# A two-helix minibinder against a Lachnospiraceae nucleotidyltransferase domain

A phenylalanine on a helix of the target lay at the centre of this site, within reach of both binder helices. The target was a polymerase beta nucleotidyltransferase domain-containing protein from Lachnospiraceae.

Target sequence: MCQLVALDINGRTINVASLKVAYIKNIIDNISRCELIDKVVLFGSSLEERCTEDSDIDLAIFGSRSKSKMFGSKSYKEYIKSITSYSGIQDYDILYFDSTKNYDHSIMKDINNGAVLFERVG

Starting binder, 63 residues: QSERAIRLLAMLARTIKKEKDIYLFEVFKSGGFNEKTLEEINEFISNLFAFYYELYIDLIAEQ

The two are predicted to dock like this:
Amino acid sequence: MCQLVALDINGRTINVASLKVAYIKNIIDNISRCELIDKVVLFGSSLEERCTEDSDIDLAIFGSRSKSKMFGSKSYKEYIKSITSYSGIQDYDILYFDSTKNYDHSIMKDINNGAVLFERVG
Amino acid sequence: QSERAIRLLAMLARTIKKEKDIYLFEVFKSGGFNEKTLEEINEFISNLFAFYYELYIDLIAEQ
């Protein structure tokens, strides 16, 4: 259990679990490592008061490359490394989606109700 | 040190499984499995495993 705190992202406000603020800021700060990323969405317990120190951070990452090509990308690996190596003991659940595809999997409900941490303009 | 490595492997294994399950669900939905699709699936699985194996190696080597 923890409080929710407000983060200001480019004039938008999202409410996130206080326990995860530093990790979320690092996720945002390192997006420039991978120009192939179009959007990053935070979902799950990181947006909820039920969040604990042991909770995973759930991310959905969107780009215009197929899954196969993105998993072959050095810059994508460097980004994922930068967020998973940031600090101490924090687990992440990071999923990649091709933004040109329409996904029906049940996880999309949670992702579509998540908080957008980054969305590329243009 | 060995506990950190095991924890990291467990985290990456969970992600690999979810990525595989989501991908295969979409393949099944789009018409199932045939010889051509199996080649595409194999390429995806190979790239997925290679990505997370290389990530694991990088993370355990980091100081």

Binder helix 2 surrounded that phenylalanine, Phe71, with Phe44, Leu48, Phe51 and Tyr52. Helix 1 followed the target strand from Asp91 to Phe97 and reached the loop carrying Tyr103, Asp104 and His105. All structures and all gains or losses in binding were computed predictions, unconfirmed by measurement.

## The target strand and the Lys67 region

Trial 1 combined T15I, N47K, D58E and E62M, and ranked far worse than the start. The variant could not be placed reliably on the target. Binder Asn47 had hydrogen-bonded to target Ser68, and Asp58 had formed a salt bridge with target Lys77, while the other two positions made only faint contact. A long, charged lysine may have fitted poorly beside Ser68, though its effect was not isolated.

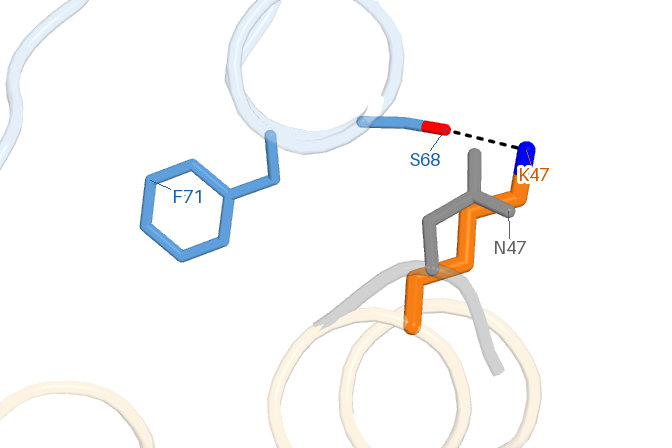
N47K is shown near target Ser68 and Phe71, with the old side chain gray, the new one orange and target residues blue. The close-ups each come from a single predicted structure, whose polar contacts are dashed; a bond that most other predictions lack is treated as absent in the text.

In trial 2, M11H, T15L, E19V and F44D ranked far worse, with no dependable model of the complex. Binder Glu19 had paired with target Lys67, hydrogen-bonded to the Tyr96 backbone and rested against Phe71 and Leu95. Valine could supply neither polar bond, and F44D put a charge where a ring had covered target Phe71. Either could have been costly.

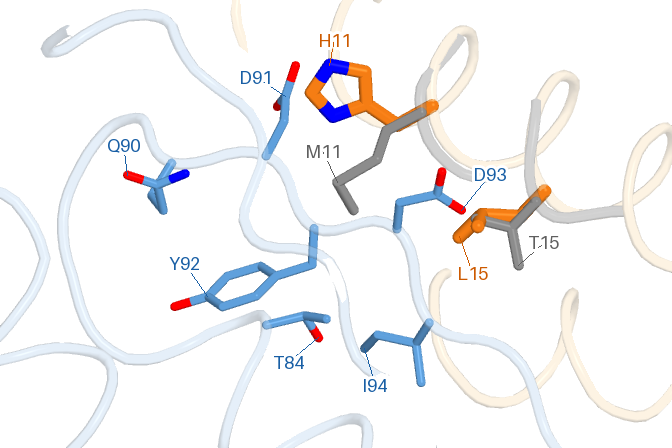
M11H and T15L are overlaid on the earlier pose beside target Asp91, Tyr92, Asp93 and Ile94.

E19W with Y52V, trial 3, also ranked far worse, and its placement was uncertain. Both original side chains had touched target Phe71. Tryptophan offered more nonpolar surface than glutamate but no charge for target Lys67, and valine probably lacked the tyrosine's reach.

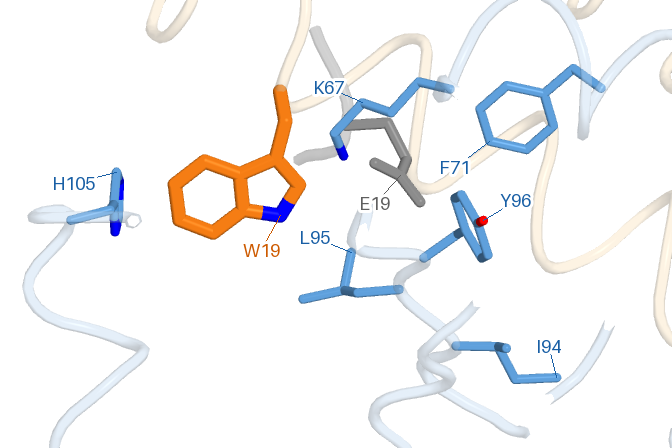
E19W is overlaid on the earlier pose among target Lys67, Phe71, Leu95 and Tyr96.

Trial 4 paired E19R with L55F and ranked far worse, again without a reliable complex. Arginine put a positive charge opposite target Lys67, plausibly turning attraction into repulsion. The larger ring replacing Leu55, which had leaned on target Lys81, may also have mattered.

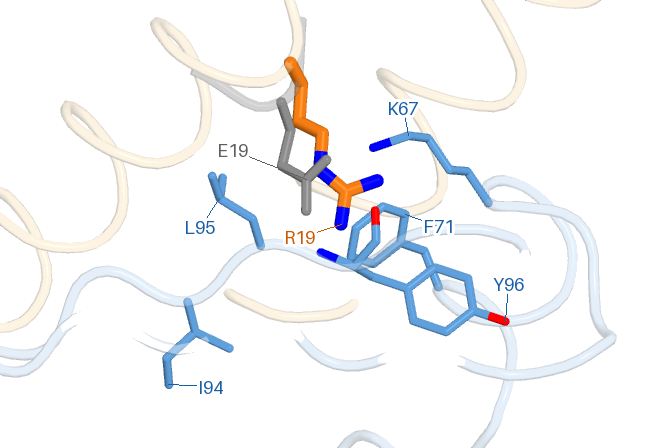
E19R is laid onto the earlier pose near target Lys67, Phe71 and Tyr96.

The substitutions of trial 5, E19G and E26K, ranked far worse and left the binding mode unresolved. Glycine removed the side chain linking target Lys67 to the strand, and may have loosened the helix. Binder Glu26 had touched target Tyr103 and hydrogen-bonded to the Asp104 backbone, a bond that lysine was unlikely to reproduce.

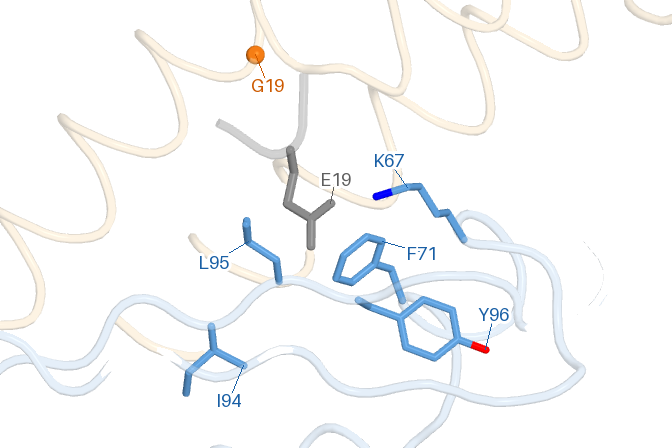
E19G is laid onto the earlier pose facing target Lys67, Leu95 and Tyr96.

With M11R, K18V, N47S and E54D, trial 6 ranked far worse, although a complex could still be modelled. Residue 11 moved from target Asp91 and Tyr92 to Thr84. The shorter side chains at 18, 47 and 54 gave up polar bonds to target Asp93, Ser68 and Lys77, respectively. Binder Arg14 switched from target Asp91 to Tyr92 and Asp93, and Glu19 lost touch with target Phe71 and Leu95, suggesting that helix 1 had shifted.

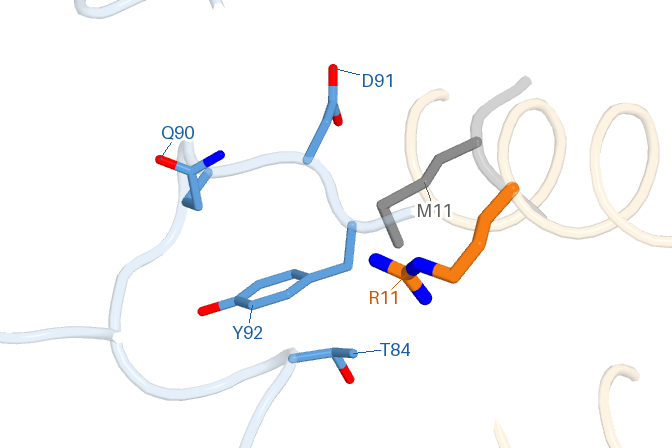
M11R is shown with target Thr84, Asp91 and Tyr92.

## Helix 1 and the His105 loop

Trial 7 introduced T15I and K29Q, ranked better, and became the working design. Ile15 only grazed target Tyr92, Asp93 and Ile94, as threonine had. Gln29 gave up the salt bridge to target Asp104, while binder Ile22 and Glu26 lost contacts too, so the contacts did not explain the gain. The result did suggest that T15I alone had not caused the drop in trial 1.

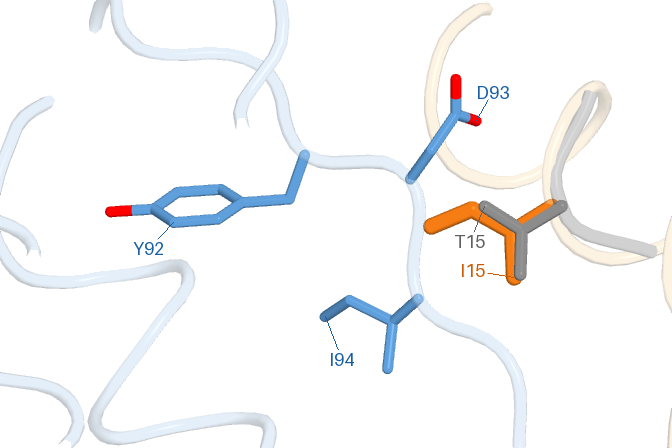
T15I is shown alongside target Tyr92, Asp93 and Ile94.

Adding L12F, F25H, E26Y and N47A in trial 8 gave a design that ranked better, and all four were carried into the working design. His25 stayed against target His105 and added a hydrogen bond to Asp104, which phenylalanine could not make. Tyr26 reached target Lys101 as well as Tyr103. Ala47 traded its hydrogen bonds to target Ser68 for simple contact, and Phe12 brushed target Thr84.

Elsewhere, binder Asp21 gained a hydrogen bond to target His105, and binder Ile22 and Tyr23 met target Phe97 and Lys67, although Tyr52 left target Phe71. A closer fit around the loop was a plausible explanation, but no single substitution could be credited.

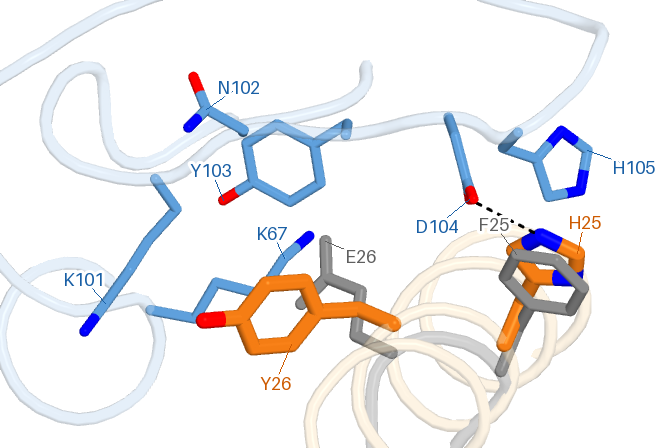
E26Y and F25H are shown with target Lys101, Tyr103, Asp104 and His105.

## The rim of the interface

Trial 9, comprising R7M, A47K, D58H and L59V, ranked far worse than the working design and yielded no trustworthy complex. It removed the charges with which Arg7 and Asp58 had paired with target Asp91 and Lys77, and shortened a leucine that had touched target Lys81 and Ser85. As in trial 1, lysine at 47 accompanied an unresolved complex, hinting at limited room beside target Ser68.

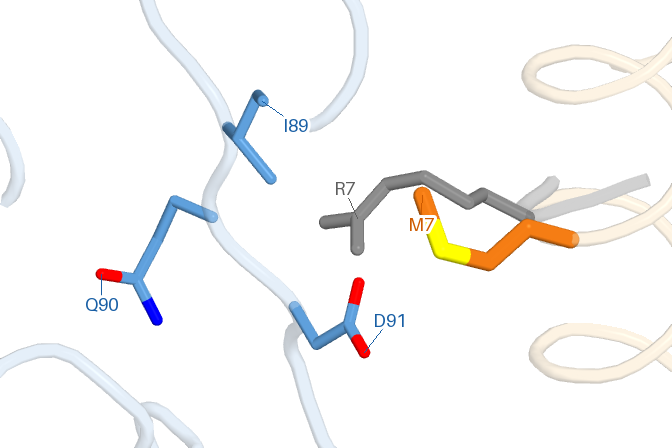
R7M is overlaid on the earlier pose beside target Ile89, Gln90 and Asp91.

D21P and E40K ranked far worse in trial 10, and the binder could not be positioned with confidence. Proline could not keep Asp21's hydrogen bond to target His105 and probably distorted helix 1 close to Glu19 and Ile22. Glu40 had only skimmed target Ser68, but its charge reversal could not be discounted.

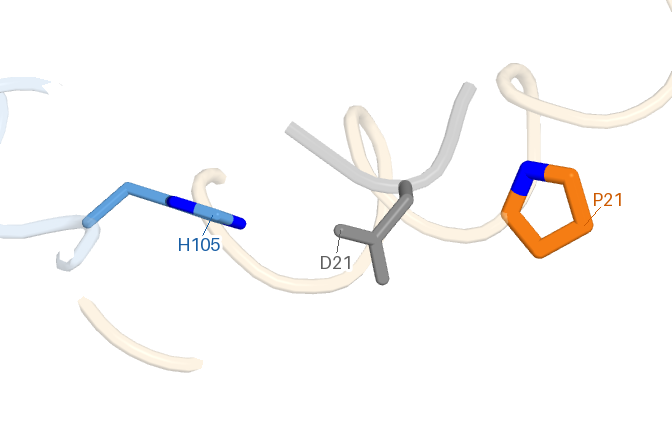
D21P is overlaid on the earlier pose next to target His105.

After R4F and A5E in trial 11, the design ranked about the same, and neither was kept. These positions near the start of helix 1 made no lasting target contact before or after, which probably explained their tolerance.

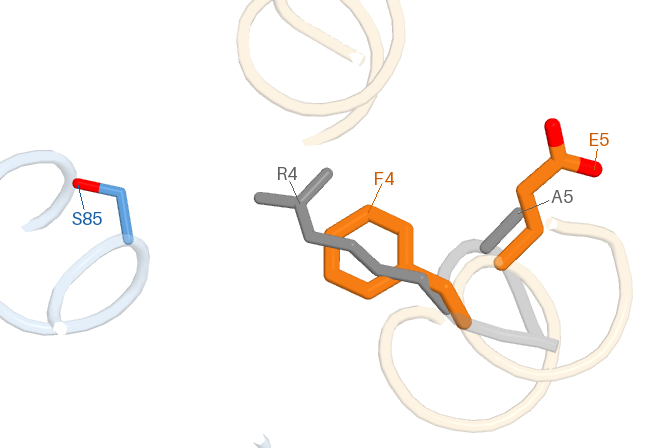
R4F and A5E are shown with target Ser85.

## The Phe71 patch and its surroundings

Trial 12 brought together E19F, E43S, L48I and E54W, and ranked far worse, without a credible binding mode. Leu48 had lain against target Phe71, while Glu43 and Glu54 were marginal contacts. Valine, tryptophan, arginine, glycine and phenylalanine at 19 had now all accompanied the same result. That pointed to a need for the glutamate, although it was never replaced alone.

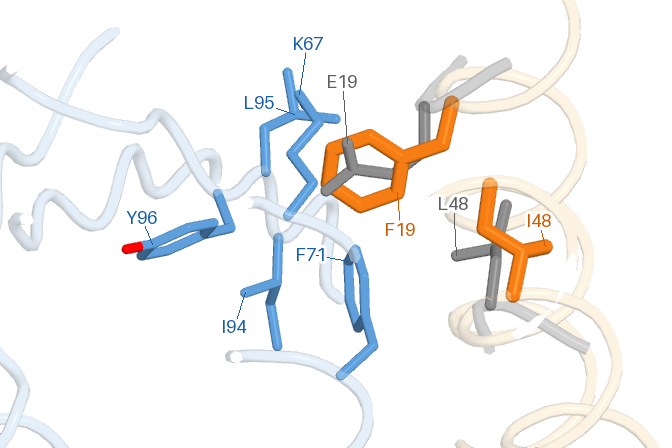
E19F and L48I are laid onto the earlier pose around target Lys67, Phe71 and Tyr96.

In trial 13, R7E and D58H ranked worse. Glu7 lost arginine's contact with target Ile89 and its salt bridge to Asp91. His58 escaped the like charge of target Glu78 but lost the salt bridge to Lys77. Any relief from repulsion was apparently outweighed by the losses.

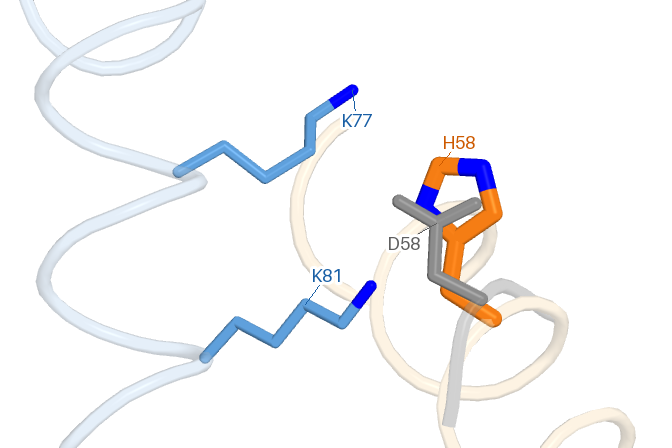
D58H is shown near target Lys77 and Lys81.

M11Q with F44I, trial 14, ranked about level with the working design and was not adopted. Gln11 stayed against target Asp91 and hydrogen-bonded to the Tyr92 backbone. Ile44 touched target Lys67 and Ser68 but no longer Phe71, and binder Asp21 and Leu55 lost contacts as well. Gains along the strand may have balanced these losses.

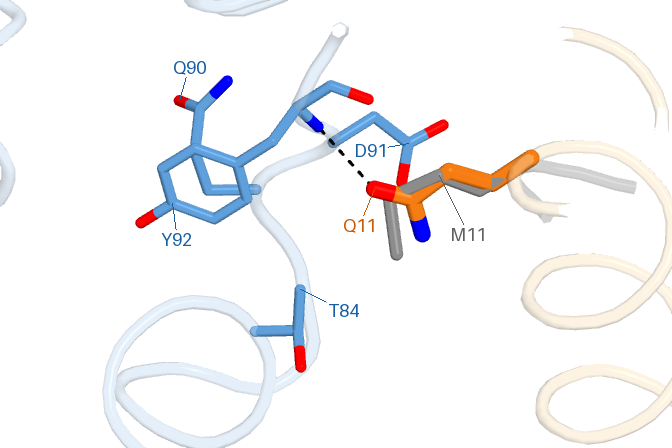
M11Q is shown beside target Thr84, Asp91 and Tyr92.

The set in trial 15, M11A, Q29H, E43N and F44Y, ranked worse. Where methionine had spanned target Thr84, Asp91 and Tyr92, alanine scarcely reached Asp91. Tyr44 kept target Lys67 and Phe71 but lost a backbone hydrogen bond to Ser68. His29 only grazed target Asp104, against which Gln29 had settled in the working design, and residue 43 stayed peripheral. Reduced coverage of the strand was one possible cause.

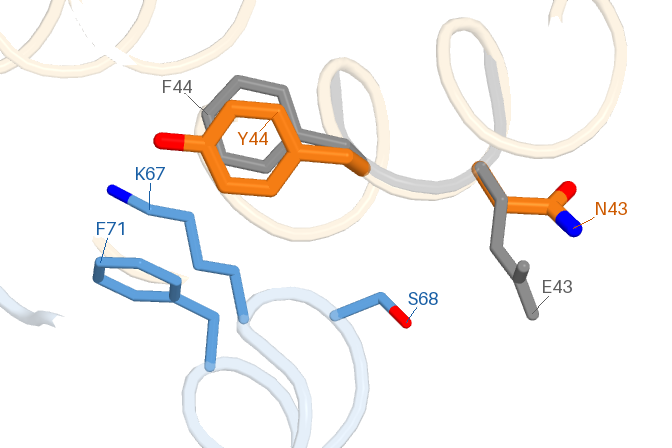
F44Y and E43N are shown with target Lys67, Ser68 and Phe71.

Trial 16 made A13G and V27I, ranked essentially the same, and left the working design unchanged. Neither position held a steady target contact in either form, and glycine's usual cost to a helix was not apparent here.

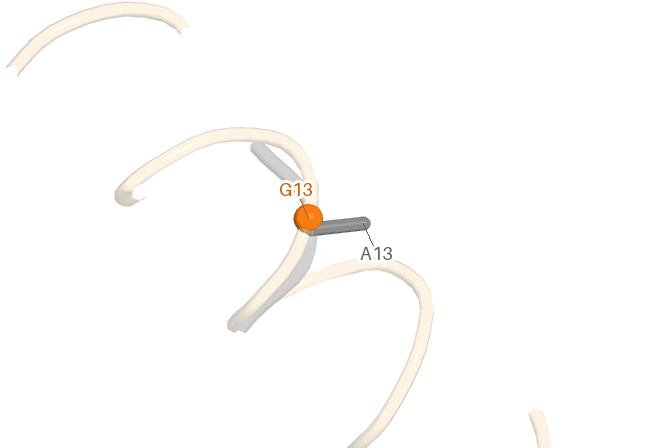
A13G is shown with no target residue close enough to be drawn.

K18H and F51Y ranked far worse in trial 17. His18 still touched target Asp93 and Leu95, but a hydrogen bond replaced the salt bridge to Asp93. Tyr51 kept the same target neighbours, Phe71, Tyr76, Lys77 and Ile80, while bringing a hydroxyl into that largely nonpolar pocket. Binder Asp21, Phe44 and Leu55 also lost interactions. The missing charge, the added hydroxyl or both could have been responsible.

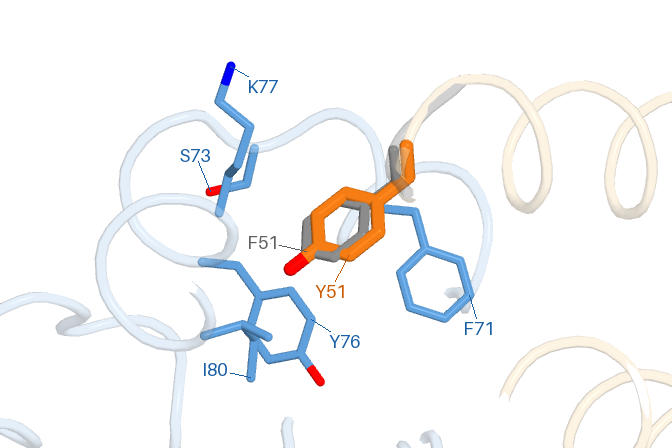
F51Y is shown among target Phe71, Tyr76, Lys77 and Ile80.

## The whole interface

The best design overall came from trial 8 and carried L12F, T15I, F25H, E26Y, K29Q and N47A. It ranked far better than the start, and its interface was predicted with confidence.

Final binder: QSERAIRLLAMFARIIKKEKDIYLHYVFQSGGFNEKTLEEINEFISALFAFYYELYIDLIAEQ

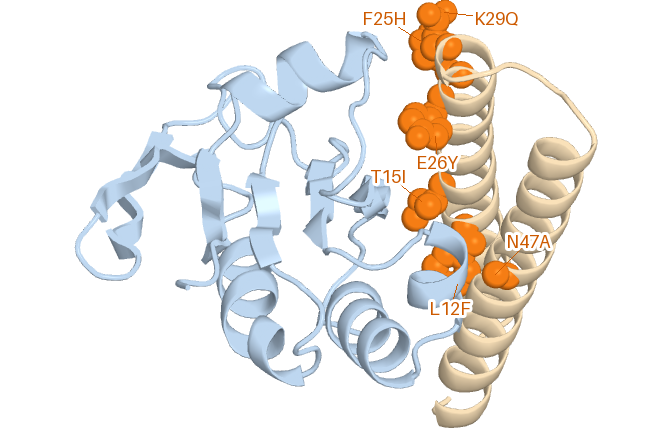
The final complex is shown with the target pale blue, the binder pale orange and side chains that differ from the start as orange spheres.

On helix 1, the predictions favored glutamate at 19, linking target Lys67 to the Tyr96 backbone, and positive side chains at 7, 14 and 18, facing target Asp91 and Asp93. Position 11 accommodated methionine or glutamine, both uncharged and long enough to reach the strand. Around the target's His105 loop, the preferred combination was binder Asp21 and His25 for hydrogen bonds, with Ile22 and Tyr26 for surface contact.

On helix 2, they favored nonpolar side chains at 44, 48 and 51 around target Phe71, a small alanine at 47, and aspartate at 58 opposite target Lys77. Positions 4, 5, 13 and 27, away from the interface, tolerated change.

The predictions argued against replacing Glu19, removing the positive charge at 7 or 18, and placing proline at 21, aspartate at 44, lysine at 47 or tyrosine at 51. Every trial changed at least two residues, so each of these preferences remained an inference from combined substitutions.